# Reshaping a nanobody interface with a Photobacterium zinc-binding domain

The target was a zinc-binding domain-containing protein from Photobacterium, possibly a single domain of it. Its site combined the nonpolar face of a helix, a neighbouring strand with accessible backbone, and loops bearing acidic side chains.

Target sequence: MSAVVNPYALTDKRLAQGMATGIFAITELGLEKKCTMCGDWYPFDDEFYQSYFIKAKNRHQVKAECKACCIERYRNHLRKKPQ

Starting nanobody sequence: QVQLQESGGGLVQAGGSLTLSCAVSGLISGLEGVGWFRQAPGKEREFVAAITWSDGSTYYTDSVKGRFTISRDNAKNTVFLQMNSLKPEDTAVYYCAAWQLSYDYTTGRREIKYYWGQGTQVTVSS

Numbering runs sequentially along each chain, without an antibody scheme. Initially, the binder's framework and CDR3 covered target A16, M19, A25 and I26, while binder R109, R110 and E111 formed salt bridges with target D40, E32 and K34, respectively. Each design was made from the template, meaning the best design up to that point. All structures and outcomes were computed, and none was checked by experiment.

## Design 1

Changing S to G at position 54 in CDR2, with R to S at position 110 and Y to W at position 114 in CDR3, gave a large predicted loss. In the template, binder R110 paired with target E32, while binder Y114 lay against target M19, G22 and A25 and hydrogen-bonded to the F24 backbone. The variant could not be placed reliably, so the missing charge and bulkier ring were only suspects.

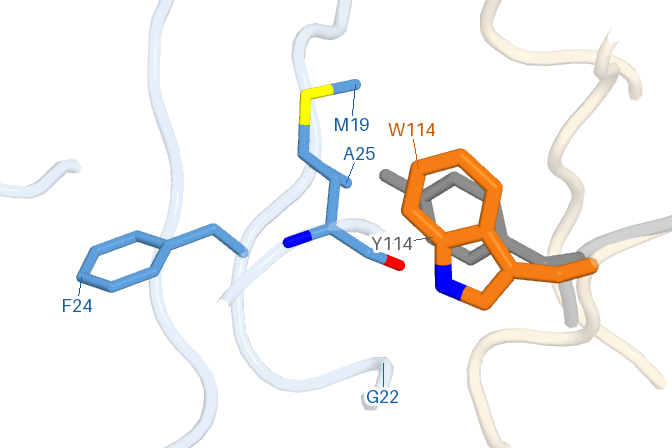
Y to W at position 114, overlaid on the template pose, with the old side chain gray, the new one orange and target M19, G22, F24 and A25 blue. The close-ups each come from a single predicted structure, whose polar contacts are dashed; the text follows the consensus of the predictions, so the two can differ.

## Design 2

With S to H at position 54, R to L at position 110 and I to F at position 112, the nanobody was predicted to bind far worse. Binder I112 had rested against target A25 and W41. No trustworthy pose emerged, but phenylalanine may have crowded that spot, and leucine could not replace the arginine's salt bridge.

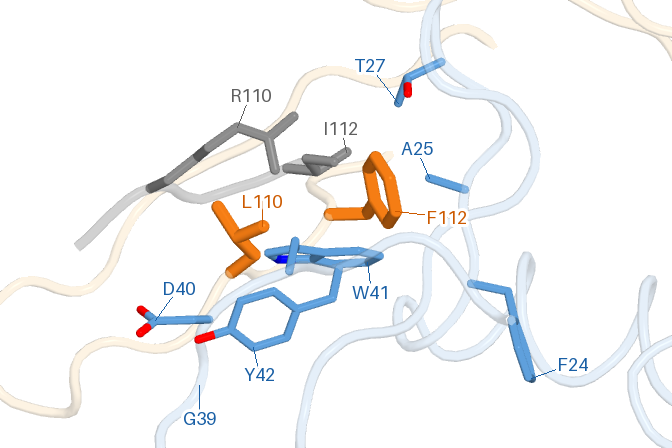
I to F at position 112 and R to L at position 110, overlaid on the template pose beside target F24, A25, T27 and G39 to Y42.

## Design 3

E to H at position 32 in CDR1, R to W at position 110 and E to R at position 111 were expected to make a much weaker binder. Binder E32 had contacted target T27. The new arrangement was uncertain, though removing both CDR3 charge pairings and putting arginine where glutamate had met target K34 plausibly hurt.

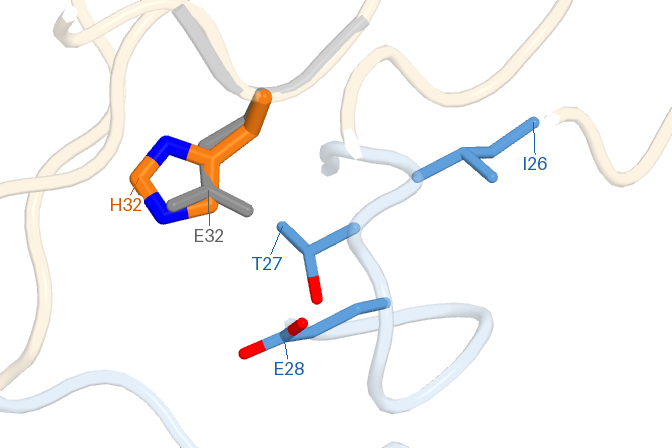
E to H at position 32, superposed on the template pose near target I26, T27 and E28.

## Design 4

T to L at position 52, Y to N at position 59 and I to L at position 112 brought a predicted loss. In CDR2, Y59 had covered target I26, which binder T52 only grazed. Asparagine offers less nonpolar surface, and leucine branches differently from isoleucine, but without a dependable pose neither could be blamed.

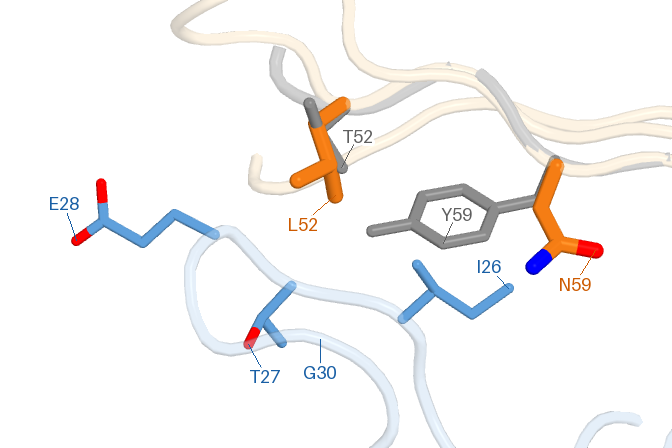
Y to N at position 59 and T to L at position 52, overlaid on the template pose with target I26, T27, E28 and G30.

## Design 5

This design carried T to V at position 52, E to Y at position 111 and Y to T at position 114, and was predicted to bind much worse. Its placement was unresolved. It lacked the charge that had paired with target K34, and threonine was probably too short to reach the target F24 backbone.

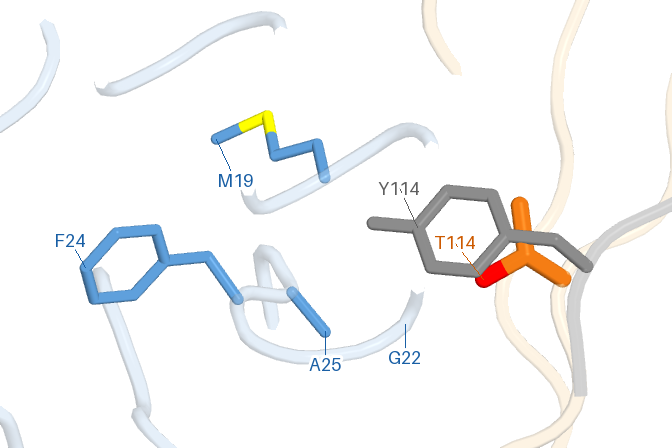
Y to T at position 114, with target M19, G22, F24 and A25.

## Design 6

Substituting S to E at position 54, Y to F at position 59 and R to N at position 109 was expected to weaken binding. Binder R109 had engaged target D40 and the C38 backbone, a double role needing length and charge. The new glutamate might also have repelled target E28, although no reliable pose showed this.

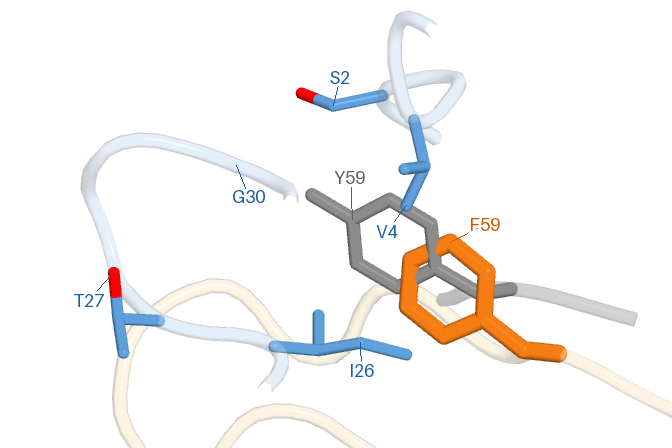
Y to F at position 59, with target S2, V4, I26, T27 and G30.

## Design 7

A to P at position 50 in CDR2, Y to Q at position 59 and R to Y at position 110 produced a large predicted loss. Binder A50 had only brushed target I26, whereas binder Y59 sat against it. The pose was uncertain, and any effect of proline was inseparable from losing that ring and the salt bridge to target E32.

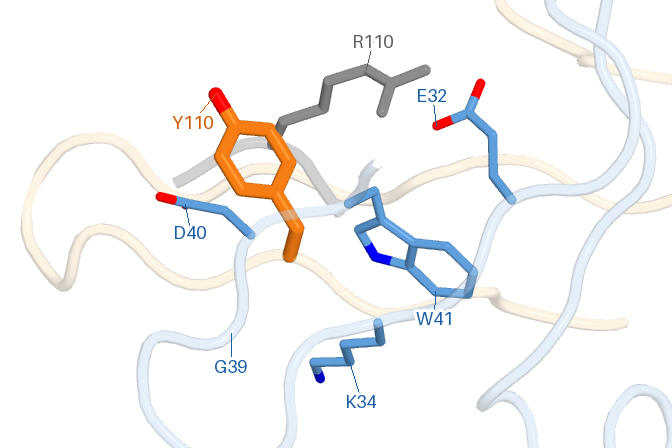
R to Y at position 110, superposed on the template pose with target E32, K34, G39, D40 and W41.

## Design 8

After S to D at position 57, E to G at position 111 and Y to D at position 114, predicted binding was far worse. Binder S57, in CDR2, had made no lasting contact. Suspicion therefore fell on the lost pairing with target K34 and on a carboxylate near nonpolar target M19, though the complex could not be modelled with confidence.

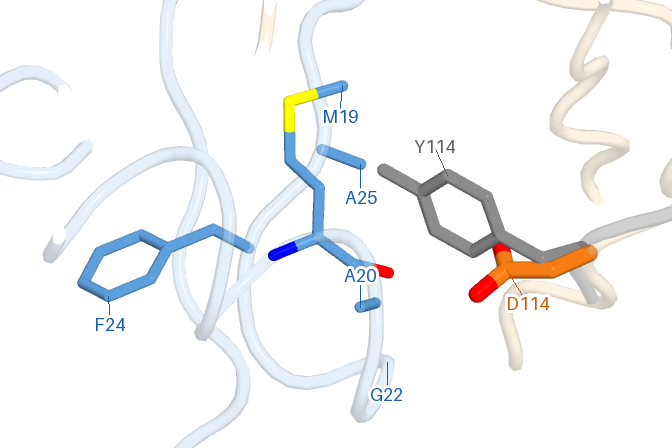
Y to D at position 114, overlaid on the template pose with target M19, A20, G22, F24 and A25.

## Design 9

S to G at position 54, S to R at position 57 and L to S at position 101 in CDR3 gave a predicted gain, and this design became the template. Binder R57 lightly touched target T27, E28 and G30, while binder G54 and S101 made no persistent contact. Framework F47 gained target M19 and lost L15. A positive charge near target E28 may have helped, but such faint contacts did not clearly explain the gain.

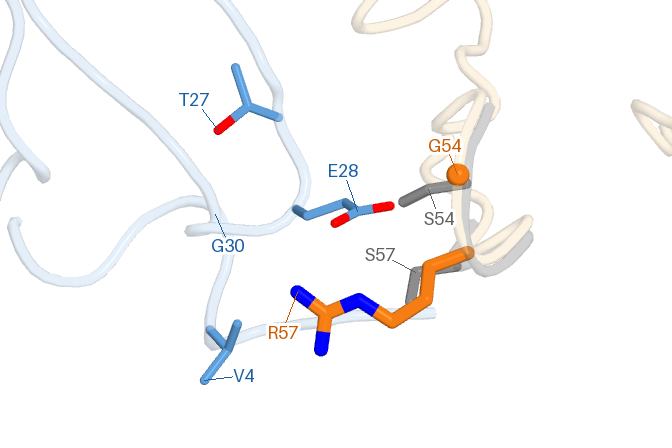
S to R at position 57 and S to G at position 54, with target V4, T27, E28 and G30.

## Design 10

Combining G to A at position 33 in CDR1, T to V at position 52 and Y to N at position 114 left predicted binding about unchanged, so the template stayed. Binder A33 reached target I26, and binder V52 settled against target T27 and E28. Asparagine hydrogen-bonded to the target M19 backbone but gave up the tyrosine's packing and its bond to F24. These changes may have cancelled out.

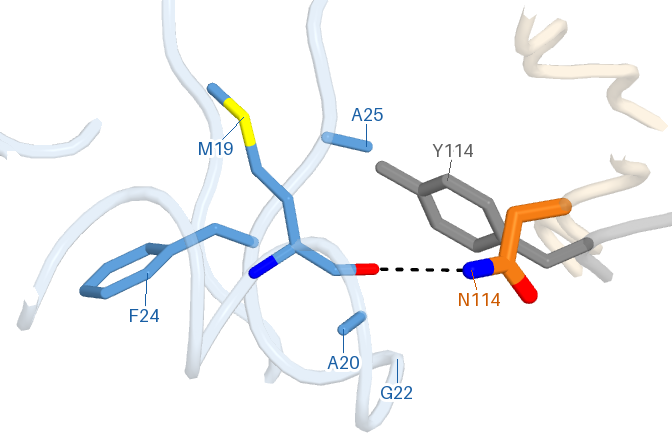
Y to N at position 114, with target M19, A20, G22, F24 and A25.

## Design 11

With D to S at position 55, Y to S at position 59 and Y to R at position 114, the design was expected to be a far weaker binder. Template Y59 lay against target S2, V5 and I26, and template Y114 against target M19 and G22. No convincing pose was found, but a small hydroxyl and a charged group were probably poor covers for those surfaces.

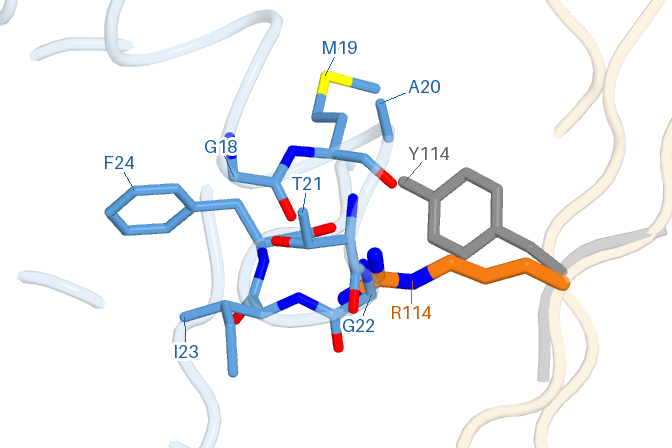
Y to R at position 114, superposed on the template pose with target G18 through F24.

## Design 12

G to P at position 54 and R to P at position 57 made no appreciable predicted difference and were not kept. Binder P54 grazed target E28, and binder P57 lost the arginine's light contacts. CDR2 apparently tolerated stiffening here, and the arginine did not look essential.

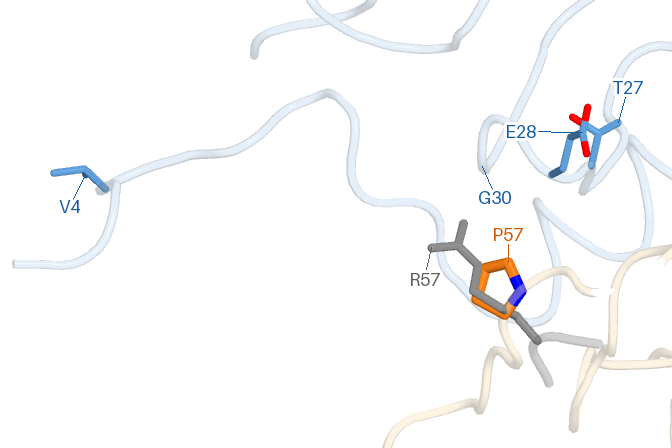
R to P at position 57, with target V4, T27, E28 and G30.

## Design 13

The design with A to P at position 50 and D to T at position 55 was predicted to bind better and became the template. Proline fitted against target I26, which alanine had scarcely reached. Where binder D55 had skimmed target E28, threonine lay against it and hydrogen-bonded through both backbone and side chain, and binder T52 added another bond. Replacing a like charge with a donor suited that glutamate, although either substitution could have driven the gain.

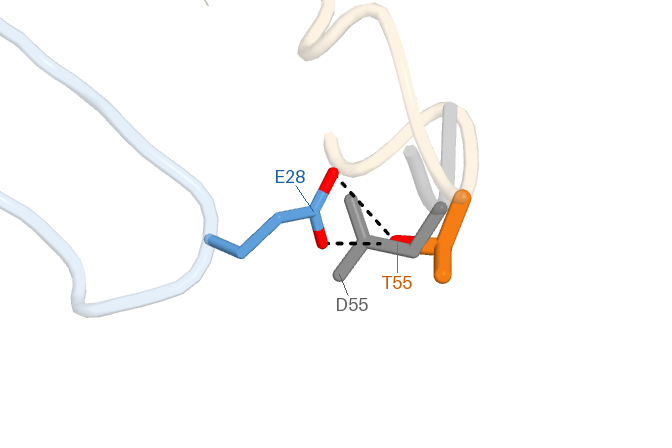
D to T at position 55, with target E28.

## Design 14

E to K at position 32, G to S at position 54 and T to I at position 55 led to a large predicted loss. Template G54 and T55 both hydrogen-bonded to target E28, and binder E32 rested on target T27. Isoleucine has no hydroxyl and may have disrupted the grip on E28, but the pose was too uncertain to separate this from the other substitutions.

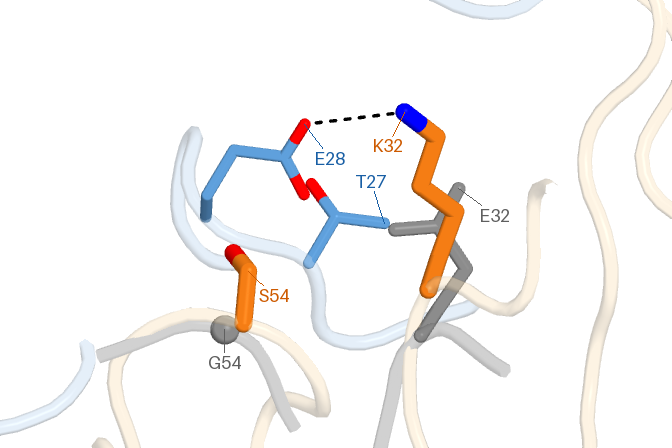
E to K at position 32 and G to S at position 54, with target T27 and E28.

## Design 15

G to A at position 33, Y to R at position 103 and Y to M at position 114 yielded a predicted gain, and all were carried forward. Alanine's methyl met target I26, where glycine had made no stable contact. Methionine kept target M19 but relinquished A25 and the F24 backbone bond, and CDR3 position 103 stayed out of steady contact. Binder E32 and W53 gained hydrogen bonds to target E28 as binder T52 lost one. Closer packing around target I26 may have contributed.

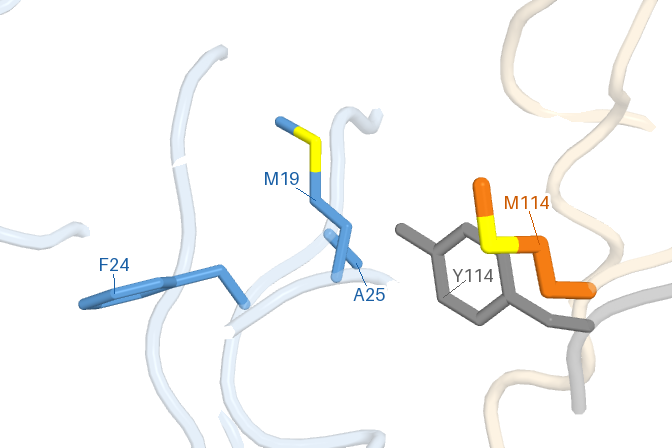
Y to M at position 114, with target M19, F24 and A25.

## Design 16

Changing P to S at position 50, T to K at position 52 and G to W at position 54 was expected to weaken binding greatly. In the template, P50 contacted target I26, while binder T52 and the G54 backbone held target E28. The variant had no reliable placement, but large side chains may have overfilled this close-fitting loop.

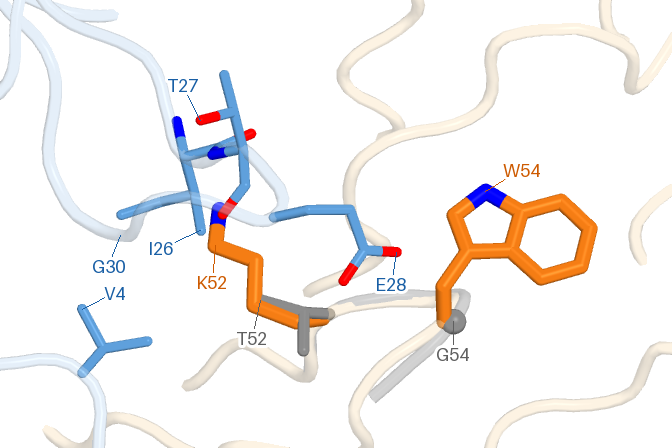
T to K at position 52 and G to W at position 54, overlaid on the template pose with target V4, I26, T27, E28 and G30.

## Design 17

With P to G at position 50 and W to F at position 99 in CDR3, the nanobody was predicted to bind worse. Phenylalanine still reached target M19, A25 and I26, as tryptophan had, whereas glycine lost proline's contact with I26. That pointed toward position 50, without excluding a cost from the smaller ring.

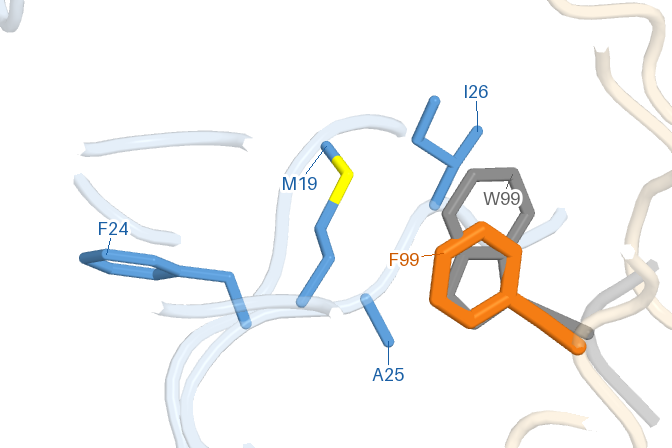
W to F at position 99, with target M19, F24, A25 and I26.

## Design 18

T to S at position 55, Y to F at position 59 and R to G at position 110 resulted in a predicted loss. Serine preserved the bonds to target E28. Phenylalanine kept target V4 but lost the tyrosine's packing and hydrogen bond with N6, and binder R57 let go of target A3 and V4. Glycine surrendered the salt bridge to target E32, which binder R103 took up, apparently without compensating for everything lost.

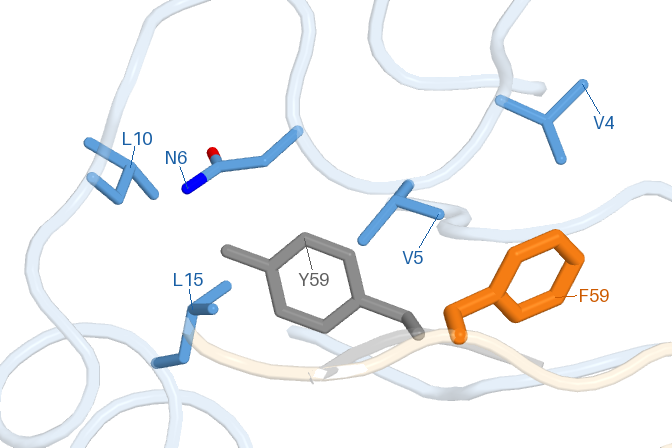
Y to F at position 59, with target V4, V5, N6, L10 and L15.

## What the predictions favored

Design 15 was the best overall. It was predicted to bind far better than the starting nanobody, with moderate confidence in its modelled interface.

Final sequence: QVQLQESGGGLVQAGGSLTLSCAVSGLISGLEAVGWFRQAPGKEREFVAPITWGTGRTYYTDSVKGRFTISRDNAKNTVFLQMNSLKPEDTAVYYCAAWQSSRDYTTGRREIKMYWGQGTQVTVSS

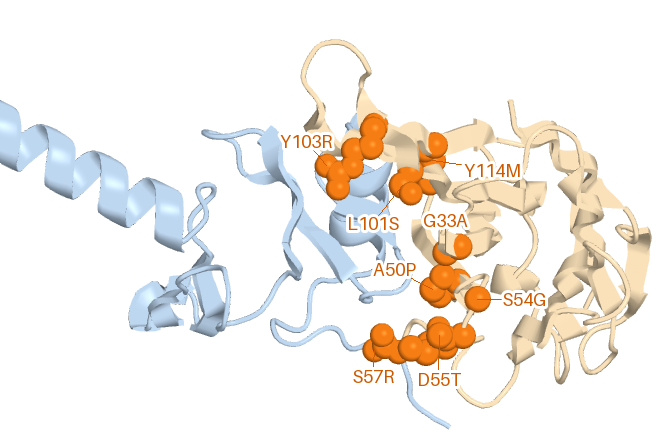
The final complex, with the target pale blue, the binder pale orange and side chains differing from the start as orange spheres.

The predictions favored a nonpolar cover over target A16, M19, A25 and I26, built from aromatic binder F37, F47 and W99, compact A33 and P50, and flexible M114. Beside it, they favored hydrogen-bond donors around target E28, supplied by the binder backbone at positions 53 to 55 and a small hydroxyl side chain at 55. At the edges, binder R57 and Y59 engaged the target's N-terminal segment, binder I112 fitted target A25 and W41, and binder R109 and R110 matched acidic target D40 and E32.

Because substitutions always came in groups, these individual preferences remained inferences. With that caution, the predictions favored keeping the charges at binder positions 109 to 111 and the tyrosine at 59, and avoiding large side chains at 54, charged ones at 114 and any thinning of the cover over target I26.